# A helical minibinder on the loops of a CBM20 protein

The target was a CBM20 domain-containing protein from Kitasatospora, possibly a single domain of it.

Target sequence: MVGSGDPCGTATATPTATATPTATASPSATATAVAGGASFAVNATTVVGQNIYVVGSTGSLGTWDPAQALPLSSASYPVWKLDVALAAGTAFEYKYLRKDAAGTVTWESGANRTATVPASGKVTLSDTWRA

Starting binder, 84 residues: QNESESEEERERRELRRLRRELRRFRRQFADIKNVVHQYIGQNGGKLTAKVIIDIINYVLKHYGENPALMILFVLYLIYVILNQ

Here is the predicted structure of the unmutated complex.
Amino acid sequence: MVGSGDPCGTATATPTATATPTATASPSATATAVAGGASFAVNATTVVGQNIYVVGSTGSLGTWDPAQALPLSSASYPVWKLDVALAAGTAFEYKYLRKDAAGTVTWESGANRTATVPASGKVTLSDTWRA
Amino acid sequence: QNESESEEERERRELRRLRRELRRFRRQFADIKNVVHQYIGQNGGKLTAKVIIDIINYVLKHYGENPALMILFVLYLIYVILNQ
């Protein structure tokens, strides 16, 4: 677990900057009702007091710093949700964290997840916490 | 170092401290809201008197030292009760 330099196959220690697809610069002339971004949804059961966060490669997602991870809402528990504004065309990586009341951070297992914000609207992500 | 520090440097340090405290406060309130919803969701979506008591006890135990958080918690809990 670890920010940098620690060799370990389980802690996703190295945040990875993803190659950038072309950012679509157009302020769309279309009358879309939805600003660009990502709608995160992750199914995760927790003990009360354990909260789910998302962190990722962009500044809006905290630049892989667990301290800057964004809290998701448990209003639809056990599905945790958050909408984040991101520029159209942005390719990004992300991963979920669980933090308890003592501040202990647990990363979900597995590889970094990847997604791209579409030219218009937002990408809808429907994930399951990987223990 | 104490009184030789410029007033501008003192103000900048105070501003940084306040920003850090605000970020922590906002995170803690988000965590409190999530405790509320976790209790509700883990009890069949029902906000019964027992669930309310459990929520209050948990929040007082873990966040009871911050009066501003408690005010926001009470308001939020009232909001959730009224939207049942």

The site consisted mainly of two target loops, T46 to Q50 and the stretch from A69 to Y77, with N51, Y53, W80 and K99 contributed by strands. The binder met this surface with its first helix, joined by Y58 from its second. Each mutant was made from, and compared with, the best design so far, called the incumbent. All structures and outcomes were predicted by computation, and none was checked at the bench.

## The contact face of the first helix

The first mutant, D31G+Q42D, altered two polar positions. Binder D31 had hydrogen-bonded to target N51, while Q42 had bonded to the backbone of target T46 and to Y77, against which it also rested. Predicted binding was far weaker, and the binder could not be placed reliably. Both shorter residues may have fallen short of their partners, and glycine may also have loosened the helix.

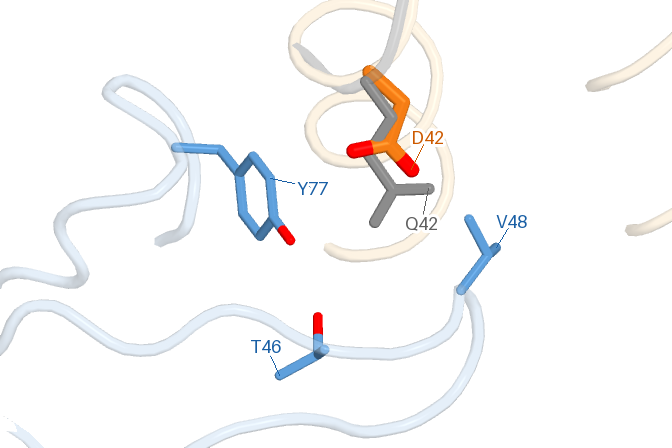
Q42D, overlaid on the earlier pose near T46, V48 and Y77, with the old side chain gray, the new one orange and target residues blue. Each close-up shows one of several predicted models, with close polar atoms joined by dashes; the text goes by what most predictions agree on, which may be fewer bonds.

In Y39F+G41A, the original tyrosine had leaned on target V48 and the glycine had only grazed target Y77. The pair was inferior by the score. F39 still met V48 and A41 now pressed on Y77, but binder V35 lost its contact with V48. The added methyl group may have nudged the helix, although the missing hydroxyl could also have mattered.

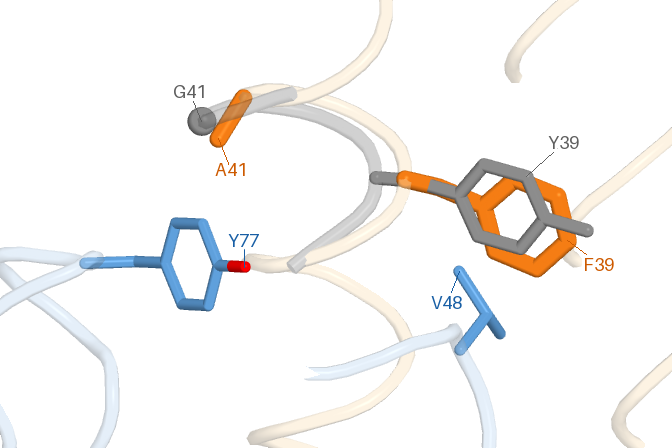
Y39F+G41A beside target V48 and Y77.

D31S+V35Y replaced the aspartate bonded to target N51 and the valine lying against target V48. Computed binding went down sharply, leaving no dependable arrangement to inspect. A tyrosine ring was perhaps too large for the valine's space, but its effect could not be separated from that of the serine.

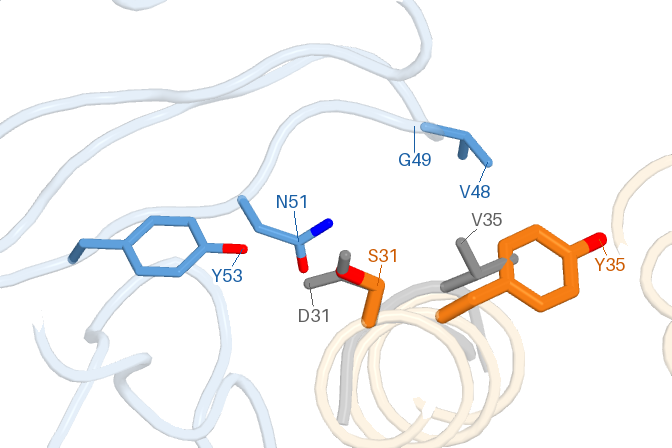
D31S+V35Y with target V48, G49, N51 and Y53.

D31P+Y39E again changed the partner of target N51, this time along with the tyrosine on target V48. The predicted effect was strongly negative, and the binder's position became uncertain. Either swap could have been responsible: proline interrupts helical hydrogen bonding, and glutamate offers a charge to a nonpolar valine.

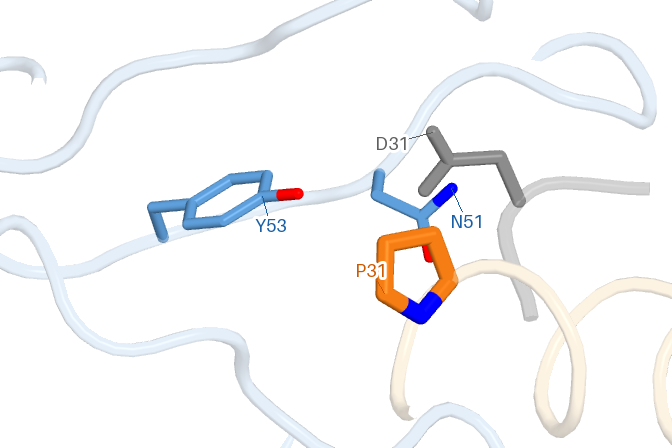
D31P near target N51 and Y53.

A30K+Y39F combined a swap at an alanine that had no steady target contact with removal of the hydroxyl from the ring on target V48. This mutant was far inferior by the score and gave no trustworthy complex. Since Y39F had allowed a defined interface alongside G41A, suspicion fell on the long, charged lysine, though it was not tested alone.

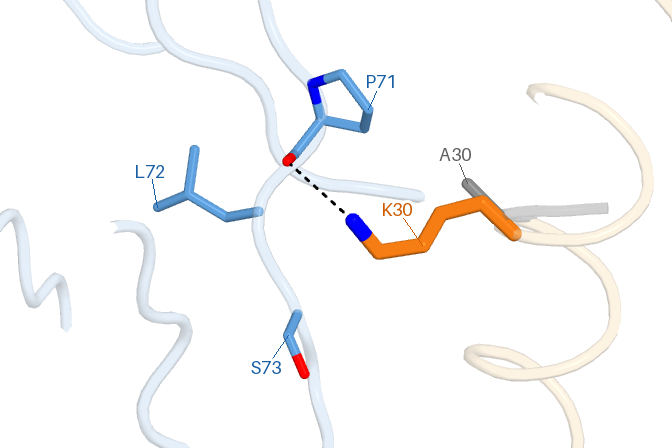
A30K alongside target P71, L72 and S73.

## The amino-terminal end of the contact helix

E5L exchanged a glutamate that made no lasting contact with the target for leucine. Predicted binding was stronger, and the mutant became the incumbent. L5 did not engage the target either, so direct contacts did not explain the gain. In the new model, binder D31 only brushed target N51 and Y53, while binder N34 hydrogen-bonded to N51.

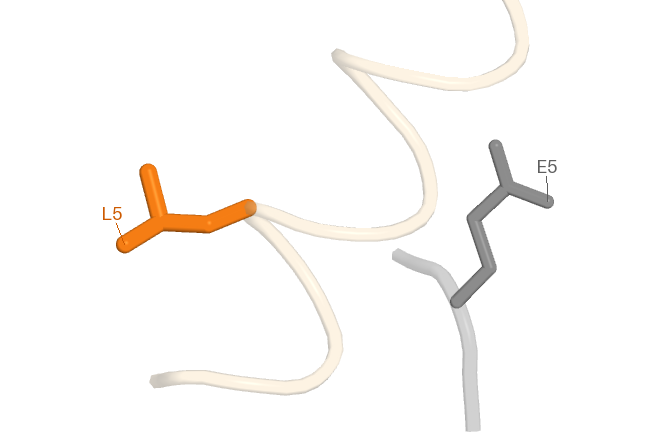
E5L, with the old binder overlaid on the new pose and no target residue near enough to draw.

## The middle of the interface, around S74 and W80

With L5 carried forward, H37Q replaced a histidine that had lain against target S74 and A75. The swap was expected to hurt greatly, and no reliable binding geometry emerged. As a single change, it implicated position 37 directly. The flat imidazole probably covered these small loop residues in a way that flexible glutamine could not.

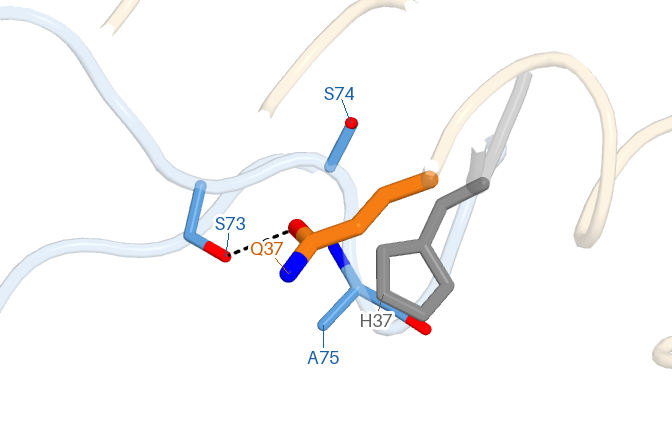
H37Q opposite target S73, S74 and A75.

Q38Y changed a glutamine that had hydrogen-bonded to target T46 and the Q50 backbone while nestling among V48, Y77 and W80. Computed binding fell steeply, and the model could not settle on a placement. The space apparently suited a slim side chain ending in an amide, whereas tyrosine would have crowded it without reproducing the bonds.

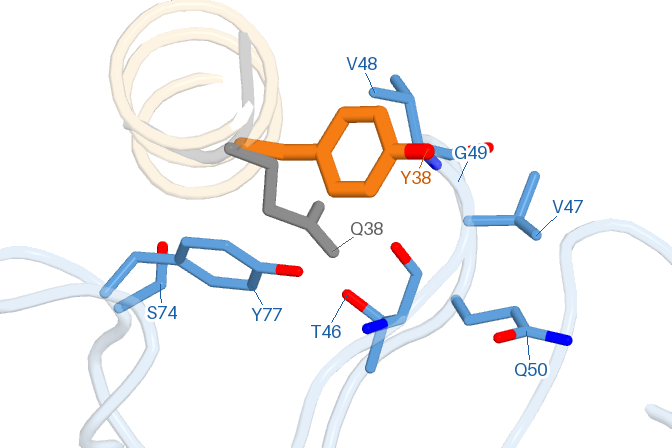
Q38Y, overlaid on the earlier pose among target T46 to Q50, S74 and Y77.

N34G+Q38E altered the same glutamine together with N34, which had bonded to target N51, S74 and the backbone of L72 and S74, and had touched W80. The result was much inferior by the score, with no credible pose. Glycine removed the asparagine's side chain altogether, and glutamate turned a hydrogen-bond donor into a charged acceptor. Either change could plausibly have undone the central polar network.

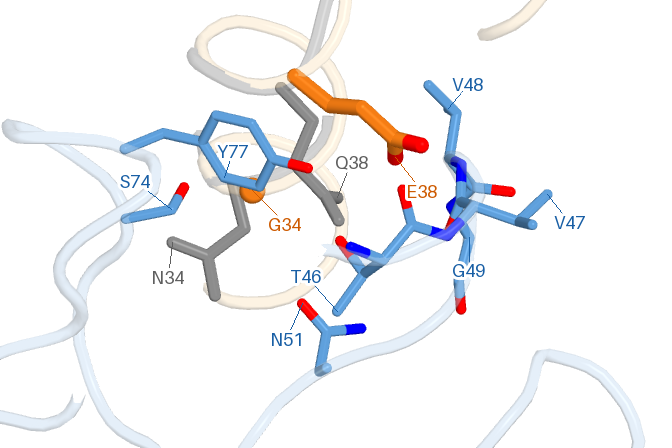
N34G+Q38E, overlaid on the earlier pose with target T46 to G49, N51, S74 and Y77.

## The flanks, from P71 and K99 to V48 and Y77

D31Q+Y39F modified the aspartate that skimmed target N51 and Y53 and the tyrosine resting on target V48. Predicted binding weakened greatly, and the complex was too uncertain for its contacts to be read. Every mutant containing F39 had now lost ground, hinting at a role for the hydroxyl, although that swap always had a companion.

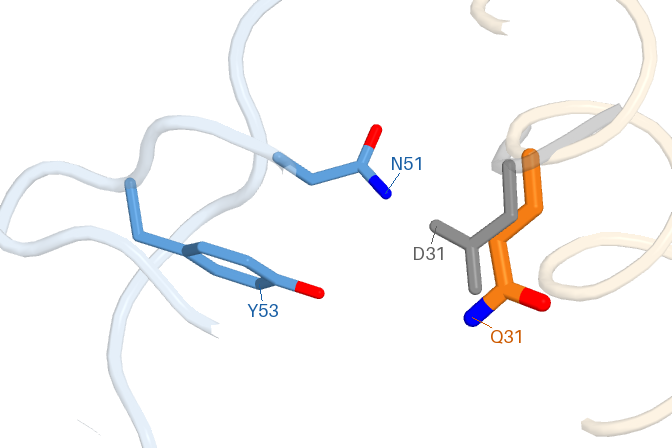
D31Q next to target N51 and Y53.

In R27Y+Y39E, the outgoing arginine had sat near the like charge of target K99, and the outgoing tyrosine had covered target V48. The predicted effect was large and negative, with no well-defined docking. Any relief of repulsion may have been outweighed by putting a carboxylate beside V48, though tyrosine at position 27 might itself have fitted poorly.

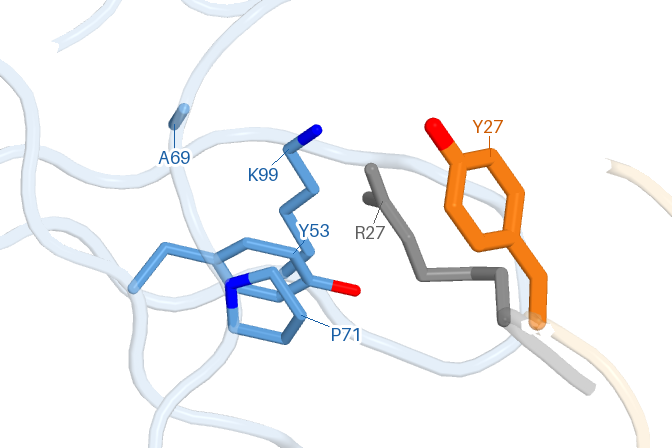
R27Y, overlaid on the earlier pose near target Y53, A69, P71 and K99.

H37L put a nonpolar side chain in place of the histidine on target S74 and A75. It was far inferior to the incumbent by the score and could not be positioned with confidence. Since neither glutamine nor leucine stood in for histidine, the requirement seemed to involve the ring's shape or particular polarity rather than size alone.

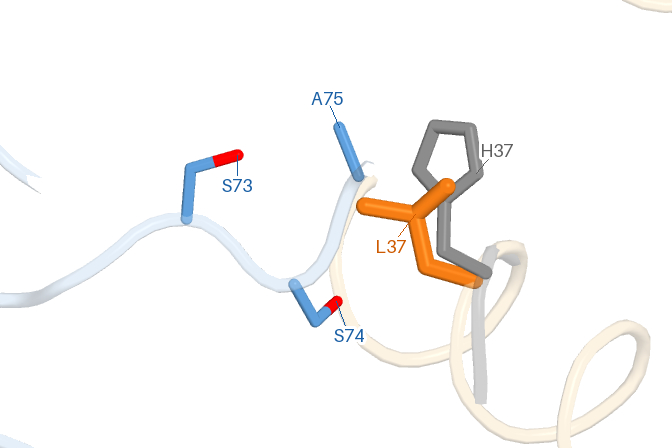
H37L, overlaid on the earlier pose beside target S73, S74 and A75.

D31Q+Q42M replaced the aspartate at the edge of target N51 and Y53 and the glutamine bonded to target Y77 and the T46 backbone. Computed binding went up, and both swaps entered the incumbent. Q31 remained a marginal contact, whereas M42 lay against target V47, V48 and Y77, and binder Q38 gained a hydrogen bond to the target G49 backbone. Methionine's fit to this nonpolar patch probably repaid the lost bonds, but neither swap was isolated.

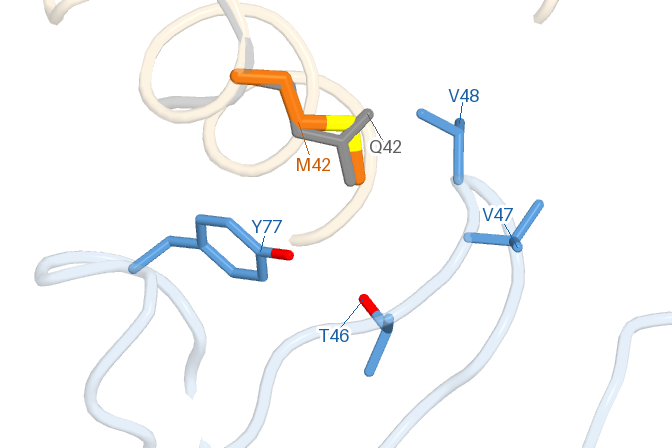
Q42M with target T46, V47, V48 and Y77.

Q31E+K33L changed two peripheral residues of that design: the glutamine had lightly touched target N51 and Y53, and the lysine had just reached target S74. The pair was expected to hurt, and was not kept. Neither new side chain held a steady contact. Such small losses explained little, though the shift toward negative charge may have contributed.

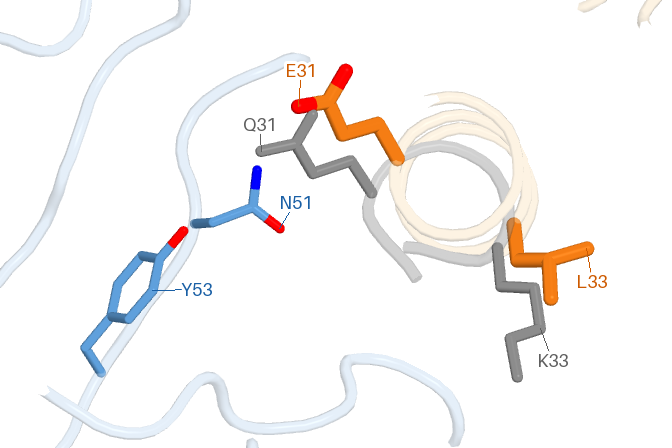
Q31E+K33L near target N51 and Y53.

Y39I+M42W exchanged the tyrosine on target V48 and the methionine spanning target V47, V48 and Y77. Predicted binding was much weaker, and no convincing placement remained. Hydrophobicity alone was evidently insufficient here. The rigid indole may have been too bulky, or branched isoleucine a poor substitute for the tyrosine ring.

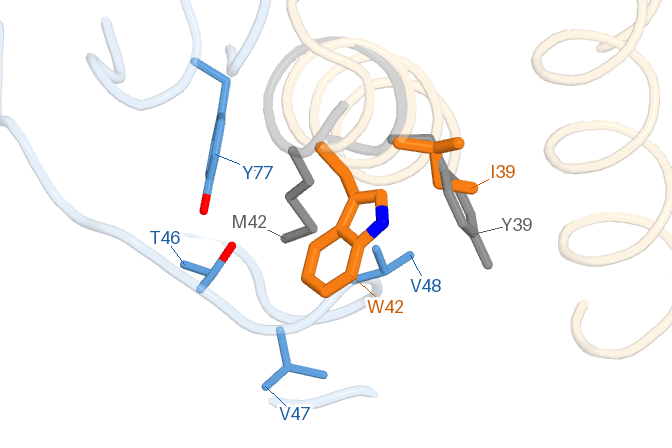
Y39I+M42W, overlaid on the earlier pose by target T46, V47, V48 and Y77.

Q1S+A30L altered the binder's first residue and an alanine in the contact helix, neither of which had consistently touched the target. This mutant was superior by the score and became the incumbent. S1 still had no steady partner, but L30 rested on target P71 and S73. Leucine probably extended the interface onto the nonpolar proline ring, although a contribution from S1 could not be excluded.

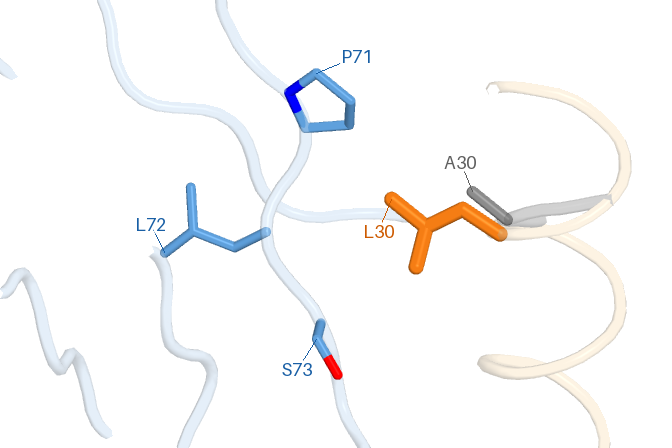
A30L facing target P71, L72 and S73.

## The interface as a whole

The best design overall carried Q1S+E5L+A30L+D31Q+Q42M. It was far superior to the starting binder by the score, and its interface was modelled with confidence.

Final binder: SNESLSEEERERRELRRLRRELRRFRRQFLQIKNVVHQYIGMNGGKLTAKVIIDIINYVLKHYGENPALMILFVLYLIYVILNQ

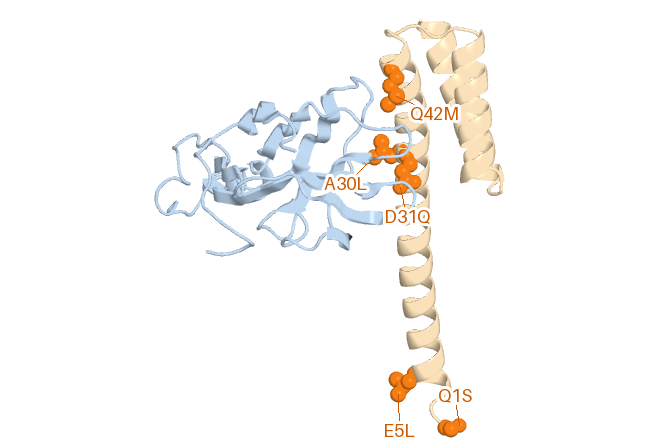
The whole final complex, with the target pale blue, the binder pale orange and side chains that differ from the start as orange spheres.

The predictions favored a helix with two neutral amides at the center of its contact face. Binder N34 hydrogen-bonded to target N51, S74 and the backbone of L72 and S74. Binder Q38 bonded to target T46 and the backbone of V47, G49 and Q50, and both amide residues lay against target W80. Beside them, position 37 was best served by histidine over target S74 and A75.

Around this center, the models preferred nonpolar contacts of suitable shape. Binder V35, Y39 and Y58 gathered around target V48, flexible M42 reached across V47, V48 and Y77, and L30 covered P71 and S73 on the opposite flank. There, binder R27 also touched target P71 and bonded to the A69 backbone, despite the nearby charge of K99. Position 31 tolerated glutamine and made little contact.

The clearest changes to avoid were tyrosine at position 38 and glutamine or leucine at 37, each of which was predicted to weaken binding greatly on its own. With less certainty, because the swaps came in pairs, the predictions also disfavored acidic residues at 38, 39 or 42, lysine at 30, large rings at 35 or 42, other replacements of Y39, and glycine or proline in place of the helix's polar contacts.